Fitting a minibinder to the edge of a putative deaminase

A phenylalanine sits near the start of the target's chain, in a short strand whose backbone is open for pairing. The target is a putative 2-iminobutanoate/2-iminopropanoate deaminase, possibly just one domain of it, and the binder has 82 residues. All structures and binding outcomes here come from computer prediction, with nothing measured in the lab.

The target sequence: MVFLSGCIPLVPETMKVIEGGIEEQTRQAFRNFQAVLKASGCTTNDVVKTTVFLQSLGDFGKVNEIYAEIFGEHKPARSCVEVAKLPLGVLFEIEGIAVRK

The starting binder: DNNIVVINLLMPKEGDPDDYVPVSMFVEVPPDATPEEIEEAFLRKLEELRKEYPGRIPEPIGLPESPEYAELFLRAYAKFLQ

The predicted pose of the binder on its target:
């Protein structure tokens, strides 16, 4: 099994938080999440559990659209939690558990 | 099959928190590893990062979604900071 701590919307080339709002940040965090999964020998189809942390639950609708696009028909168990503050002041963080084939 | 624990870290420079390097720390854990062996594996990886990134301090981004691995990582991290 693979246990991932949080992925946040850092741009690998600049090492900084991606410019933009929740949509840009969510997509970048997912790109980072997918990269760590790949380095661990997994894809998003191998993910069985996610925890999503939001700075504001007001962003849940947009986050959910992107989340559904990324996972497609695969539906890992999900927790979603609003938090007072995330690292570097980001709007979105995701962590998860995957099972290697 | 070993478990893999991925600890995503920021590596801020001492005295300049805006100067950081994001790093993923990968720790392979045999399924029969004892808690002491797991804690030592985390500590060893943290010490390797100290050597690879001199002048920077590991700062974890969240914890793994395993109460056992989270606890053992925090024990290792506490020793590392001493």
């Amino acid at each position: 099994m693979v246990f991932l701590s949080g992925c946040i919307p850092l741009v690998p080339e600049t090492m900084k938080v991606i410019e933009g709002g929740i949509e840009e940040q969510t997509r970048q965090a997912f790109r980072n999440f997918q990269a760590v999964l790949k380095a661990s020998g997994c894809t998003t189809n191998d993910v069985v559990k996610t925890t999503v942390f939001l700075q504001s639950l007001g962003d849940f609708g947009k986050v959910n659209e992107i989340y559904a696009e990324i996972f497609g028909e695969h539906k890992p168990a999900r927790s979603c939690v609003e938090v007072a503050k995330l690292p570097l002041g980001v709007l979105f963080e995701i962590e998860g558990i995957a099972v290697r084939k | 099959d070993n478990n893999i624990v991925v600890i995503n870290l920021l590596m801020p420079k001492e005295g300049d928190p805006d100067d950081y390097v994001p790093v993923s720390m990968f720790v392979e854990v045999p399924p029969d590893a004892t808690p002491e062996e797991i804690e030592e594996a985390f500590l060893r990886k943290l010490e390797e990062l100290r050597k690879e990134y001199p002048g920077r301090i590991p700062e974890p981004i969240g914890l793994p979604e395993s109460p056992e691995y989270a606890e053992l990582f925090l024990r290792a991290y506490a020793k590392f900071l001493q």

The binder's first strand pairs with the target's M1, F3 and S5, its second reaches the target's M15 and a helix carrying V36 and A39, and a later loop lies by the target's E95 and I97. Every swap is in the binder, and each variant is compared with the baseline, the best design so far.

Is V6N+E65Y worth making? Probably not; binding is predicted to fall. The binder's N6 keeps its strand pairing and adds hydrogen bonds to the target's S5, but puts a polar group against greasy L4 and V36. In the loop, Y65 gives up glutamate's salt bridge to the target's K49 and hydrogen bond to T51. Either swap could be responsible.

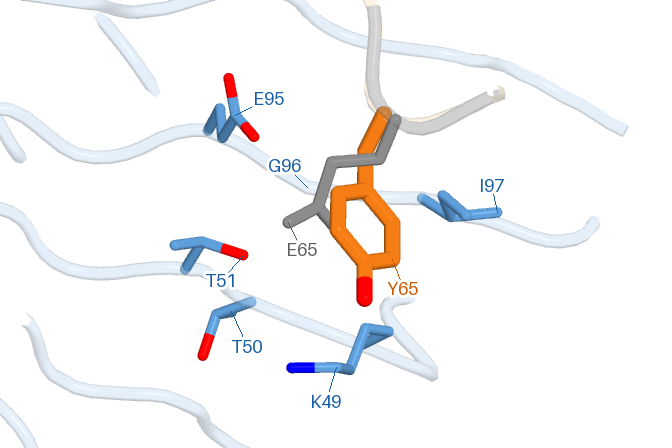
E65Y beside the target's K49, T51 and E95, with the old side chain gray, the new one orange and target residues blue. The close-ups each come from a single predicted structure, whose polar contacts are dashed; the description keeps to bonds found in a majority of the models.

Does N8T+E65G make the binder bind better? No, predicted binding is far worse, with no dependable placement on the target. The binder's N8 hydrogen-bonds to the backbone of the target's S5 and G6, which shorter threonine may not reach. Glycine at 65 leaves no side chain to meet the target's I97.

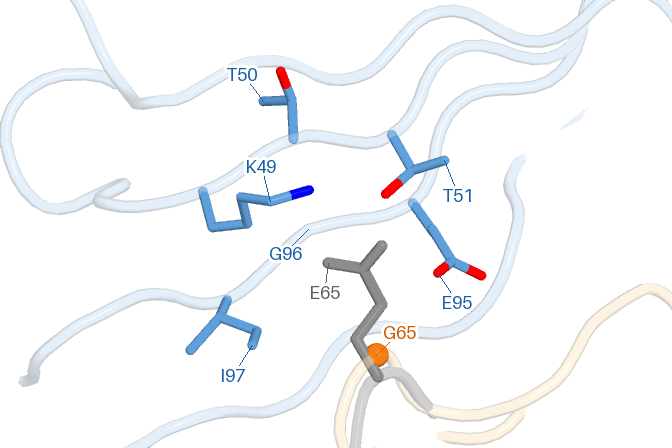
E65G near the target's K49, E95 and I97.

What verdict does V5L+F26K get? Very unfavourable; computed binding drops sharply, and the arrangement becomes uncertain. The binder's V5 only grazes the target's F3, while F26, on the second strand, rests against the target's V36 and A39. A charge on that nonpolar patch is the likelier problem, though the swaps are not separated.

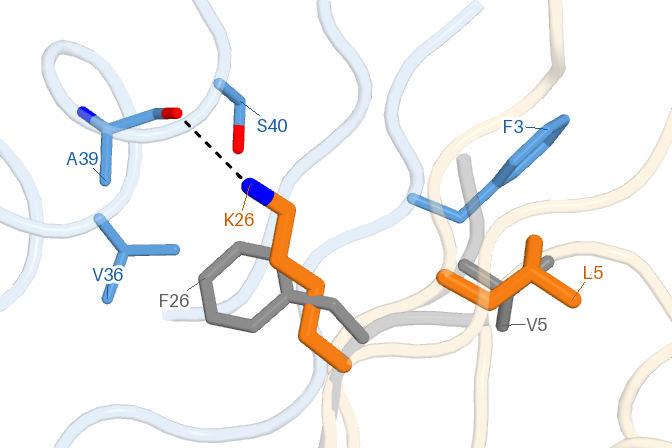
F26K and V5L with the target's F3, V36 and A39.

Would D18Q+Y20N pay off? Probably not; weaker binding is expected, and no reliable complex emerges. The binder's D18 holds the target's K16 through its backbone, which glutamine could also do. Y20 hydrogen-bonds to the backbone of the target's M15 and leans on L88, a reach asparagine probably lacks.

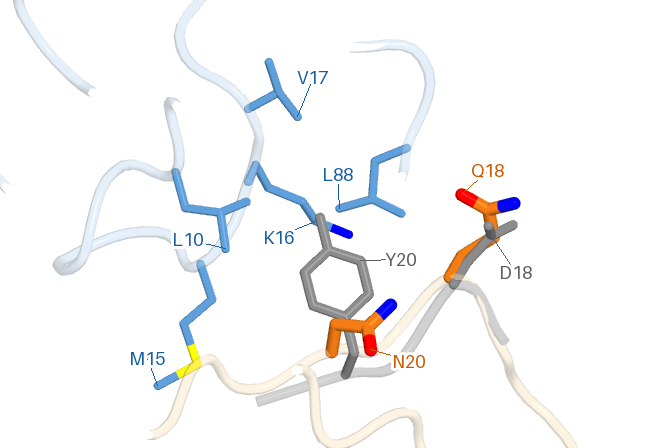
Y20N and D18Q by the target's M15, K16 and L88.

Does I4Q+L63W improve binding? No, it is predicted to bind worse, in an uncertain position. The binder's I4 nestles among the target's V2, S40 and R100, where glutamine offers less hydrophobic surface. L63 only brushes the target's S5 and E95, and tryptophan might crowd that loop.

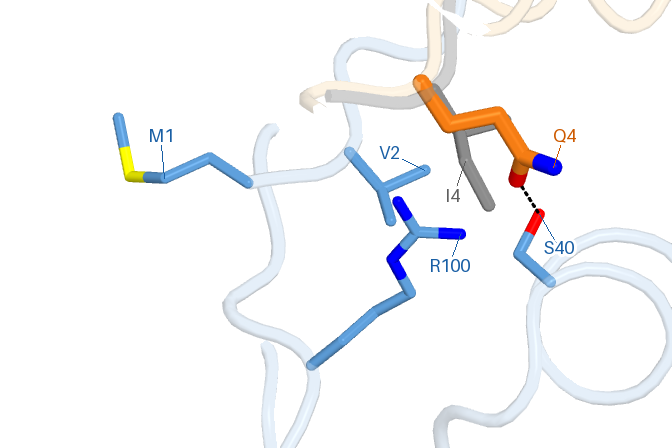
I4Q among the target's V2, S40 and R100.

How does Y20L+F26I rate? Very unfavourably; modelled binding falls steeply, with no trustworthy pose. Both new side chains are hydrophobic, but the binder loses its rings against the target's L88 and helix, along with tyrosine's hydroxyl. Greasiness alone seems insufficient for at least one of these positions.

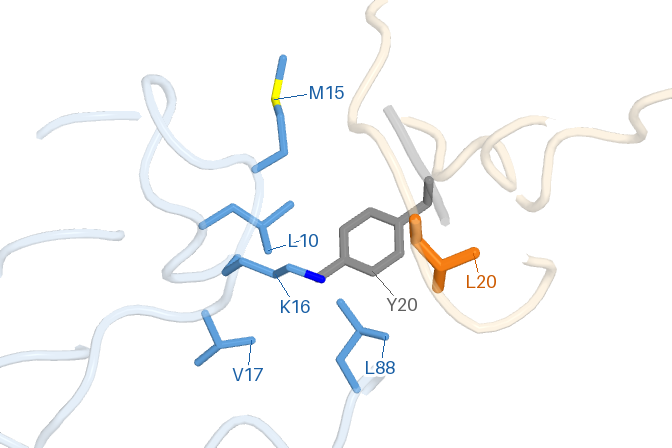
Y20L near the target's M15 and L88.

Is D18A+E65A worth it? Probably not; a loss of binding is predicted. The binder's A18 keeps the backbone bond to the target's K16. A65 still touches the target's E95 and I97 but loses K49 and T51, and the binder's I61 lets go of the target's S5 and G6. The visible changes cluster in that loop, though neither swap is isolated.

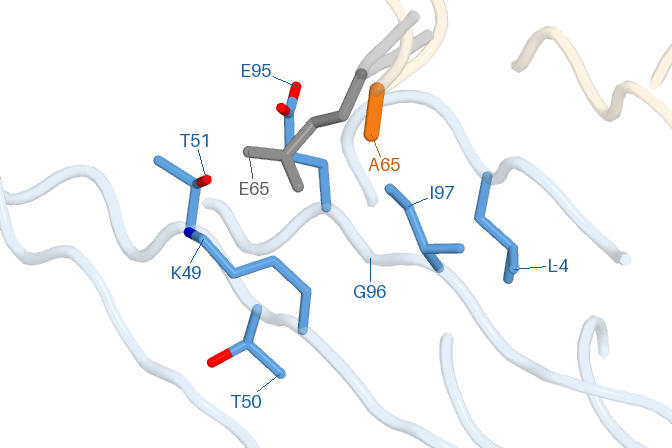
E65A beside the target's K49, E95 and I97.

Does N3D+I4L strengthen binding? Yes, predicted binding goes up, and this becomes the baseline. Both first-strand residues keep their contacts: D3 bonds to the backbone of the target's M1 and touches F3, while L4 sits against V2, S40 and R100. The binder's E28 gains a salt bridge to the target's R100, perhaps through a subtle shift that either swap could cause.

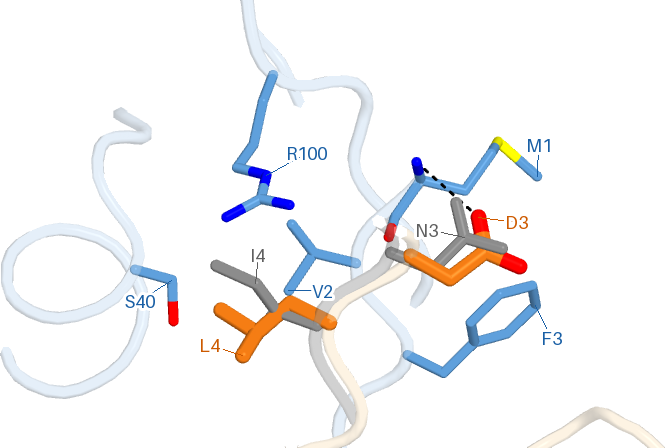
I4L and N3D with the target's M1, V2, F3 and R100.

What is the verdict on V21P+S24Y? Strongly unfavourable; expected binding plunges, and the binder has no clear placement. Its V21 lies against the target's M15, and S24 just skims V36. Proline removes a backbone hydrogen-bond donor from the second strand, and tyrosine may be too bulky beside the target's helix.

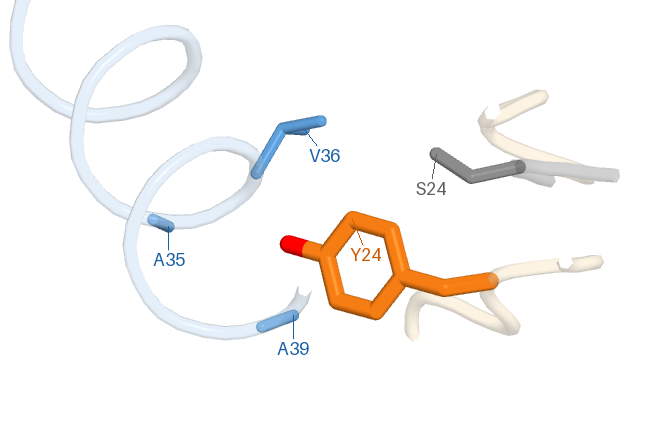
S24Y facing the target's A35, V36 and A39.

Is E65P worth a try? Probably, yes; a gain in binding is predicted, and the swap joins the baseline. Proline gives up the bonds to the target's K49 and T51, and the binder's I61 releases the target's S5 and G6. The tyrosine and alanine variants suffer those losses too, and likewise remove the like charge beside the target's E95. Only proline is seen adding contact with the target's F3 and L4, so that fit, perhaps with a stiffer loop, plausibly makes the difference.

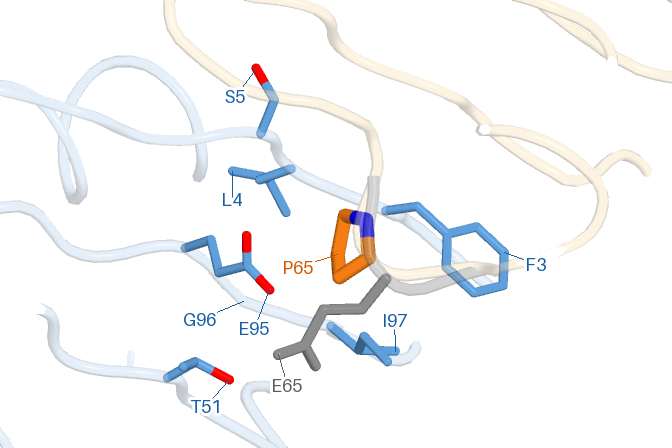
E65P among the target's F3, L4, E95 and I97.

Does D3F help the binder hold on? No, computed binding is much worse. The new ring touches the target's M1 and F3 but cannot make the hydrogen bond to M1's backbone that both asparagine and aspartate provide. That bond likely helps secure the end of the paired strands.

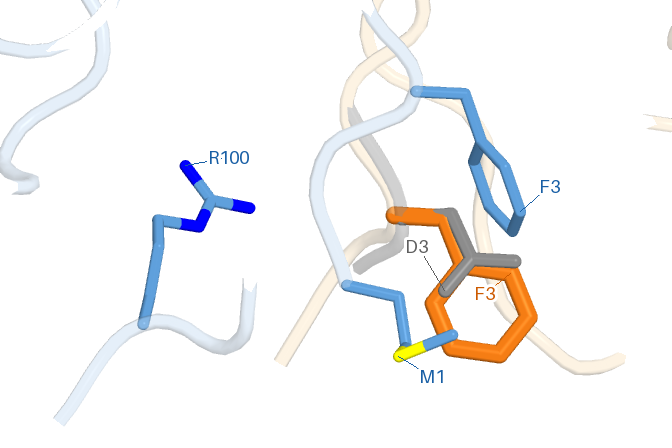
D3F next to the target's M1 and F3.

What verdict suits L4K? Unfavourable; predicted binding goes down. Lysine keeps the strand pairing and adds a hydrogen bond to the backbone of the target's S40, and the binder's I61 regains the target's S5 and G6. However, the binder's N2 and E28 both lose the target's R100, which suggests repulsion between lysine and arginine.

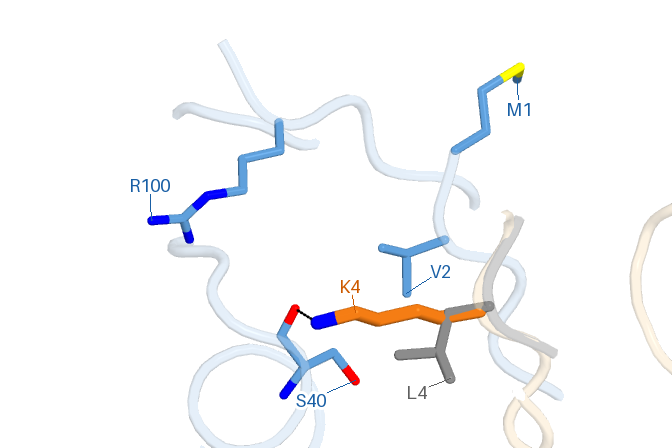
L4K near the target's S40 and R100.

Would L10K be worthwhile? Probably not; binding is expected to weaken. The binder's leucine rests on the target's L88, whereas lysine hardly reaches L88 or M15. The binder's D18 and Y20 also lose their holds on the target's K16, M15 and L88, so the leucine seems to support this whole corner.

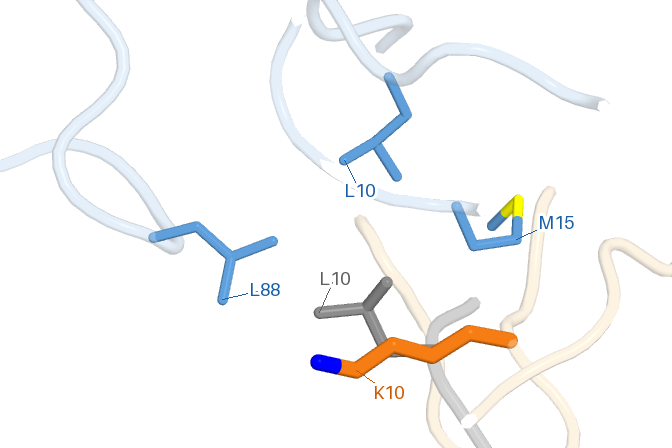
The binder's L10K by the target's M15 and L88.

Does V6D+Y20Q give tighter binding? No, it is modelled as far weaker, with no settled arrangement. Aspartate would put a charge where the binder's valine meets the target's L4 and V36, and glutamine removes the ring that lies on L88. Both could be costly.

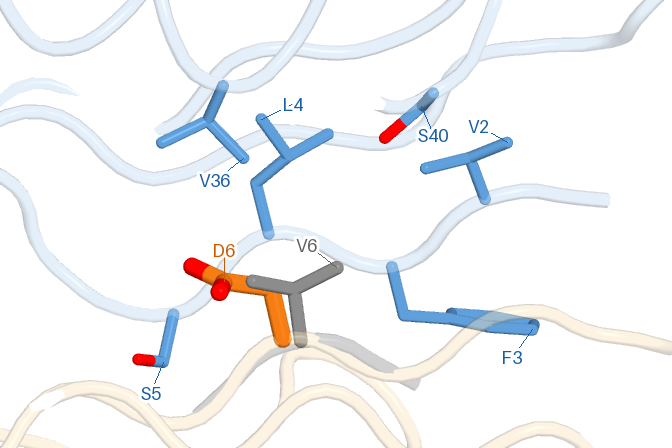
V6D facing the target's L4 and V36.

How should S66N+L74E be judged? Favourably; predicted binding rises, and both swaps are carried forward. The binder's N66 touches the target's F3 as serine does, and helix position 74 makes no lasting target contact either way. The binder's I61 recovers the target's S5 and G6, while V6 drops an extra bond to S5. The loop may sit better, but neither swap can claim the credit.

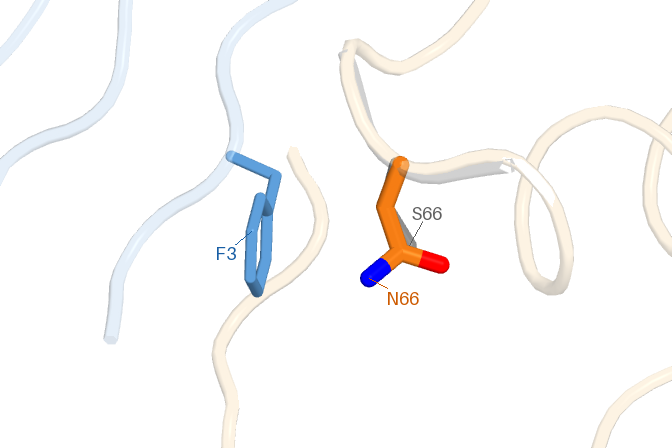
S66N beside the target's F3.

Is N8Y+D19S worth making? Probably not; a large fall in binding is predicted. The binder's Y8 reaches the target's C7 and V36 but loses asparagine's side-chain bonds to the backbone of S5 and G6, and the binder's I61 slips off those same residues. S19 only brushes the target's M15 and K16, leaving position 8 the stronger suspect.

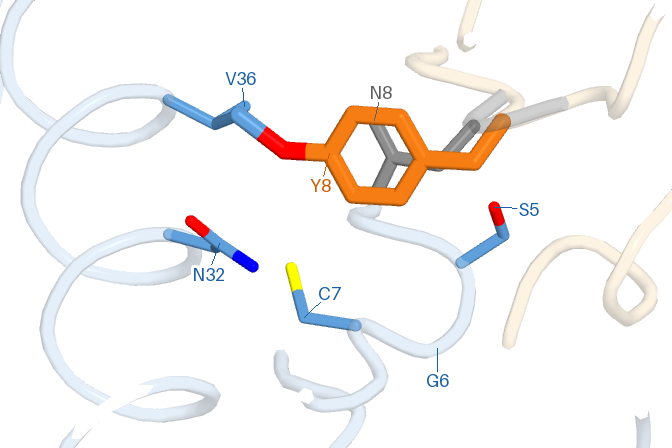
N8Y among the target's S5, G6, C7 and V36.

Does I7V+Y77L make it bind better? Yes, predicted binding improves, and this becomes the baseline. The binder's strand position 7 grazes the target's S5 before and after, and helix position 77 has no persistent target contact. The contacts do not explain the gain.

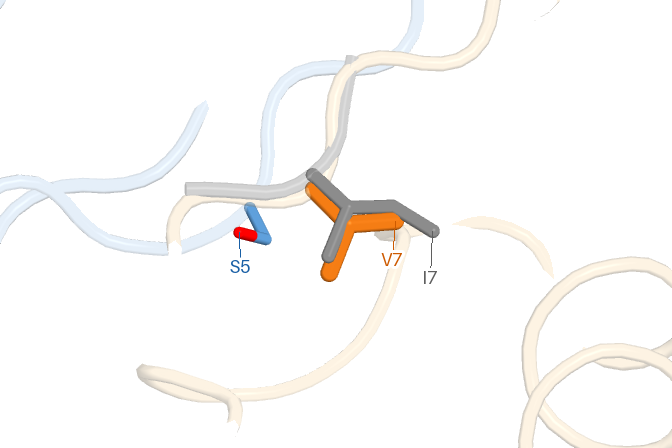
I7V near the target's S5.

That variant is the best overall. It carries N3D+I4L+I7V+E65P+S66N+L74E+Y77L, has a confidently modelled interface and is predicted to bind far better than the start.

Its sequence: DNDLVVVNLLMPKEGDPDDYVPVSMFVEVPPDATPEEIEEAFLRKLEELRKEYPGRIPEPIGLPPNPEYAELFERALAKFLQ

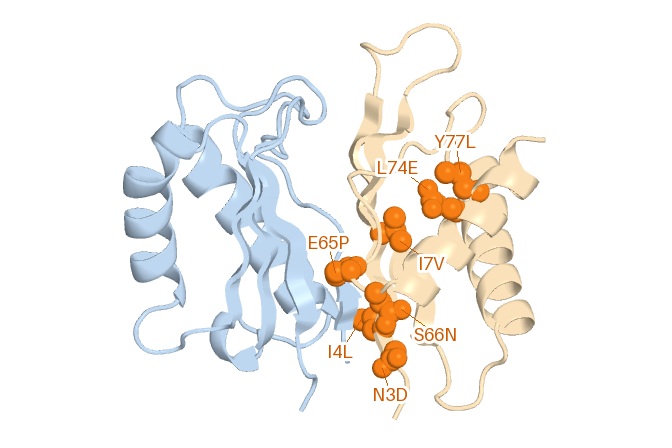
The final complex, with the target pale blue, the binder pale orange and side chains that differ from the start as orange spheres.

For this target, the predictions favor a binder strand that pairs with the target's M1, F3 and S5. Along it, they favor a small hydrogen-bonding side chain at 3, aliphatic ones at 4 and 6, asparagine at 8 for the target's backbone, and leucine at 10 for its L88. On the second strand, the best design keeps Y20 against the target's M15 and L88, F26 against A39, and E28 paired with R100. In the later loop, proline at 65 suits the patch around the target's F3, L4 and I97 better than glutamate and its salt bridge.

The clearest things to avoid are phenylalanine at binder position 3 and lysine at 4 or 10. Paired swaps also caution, less firmly, against polar residues at 6 and against replacing N8 or the rings at 20 and 26.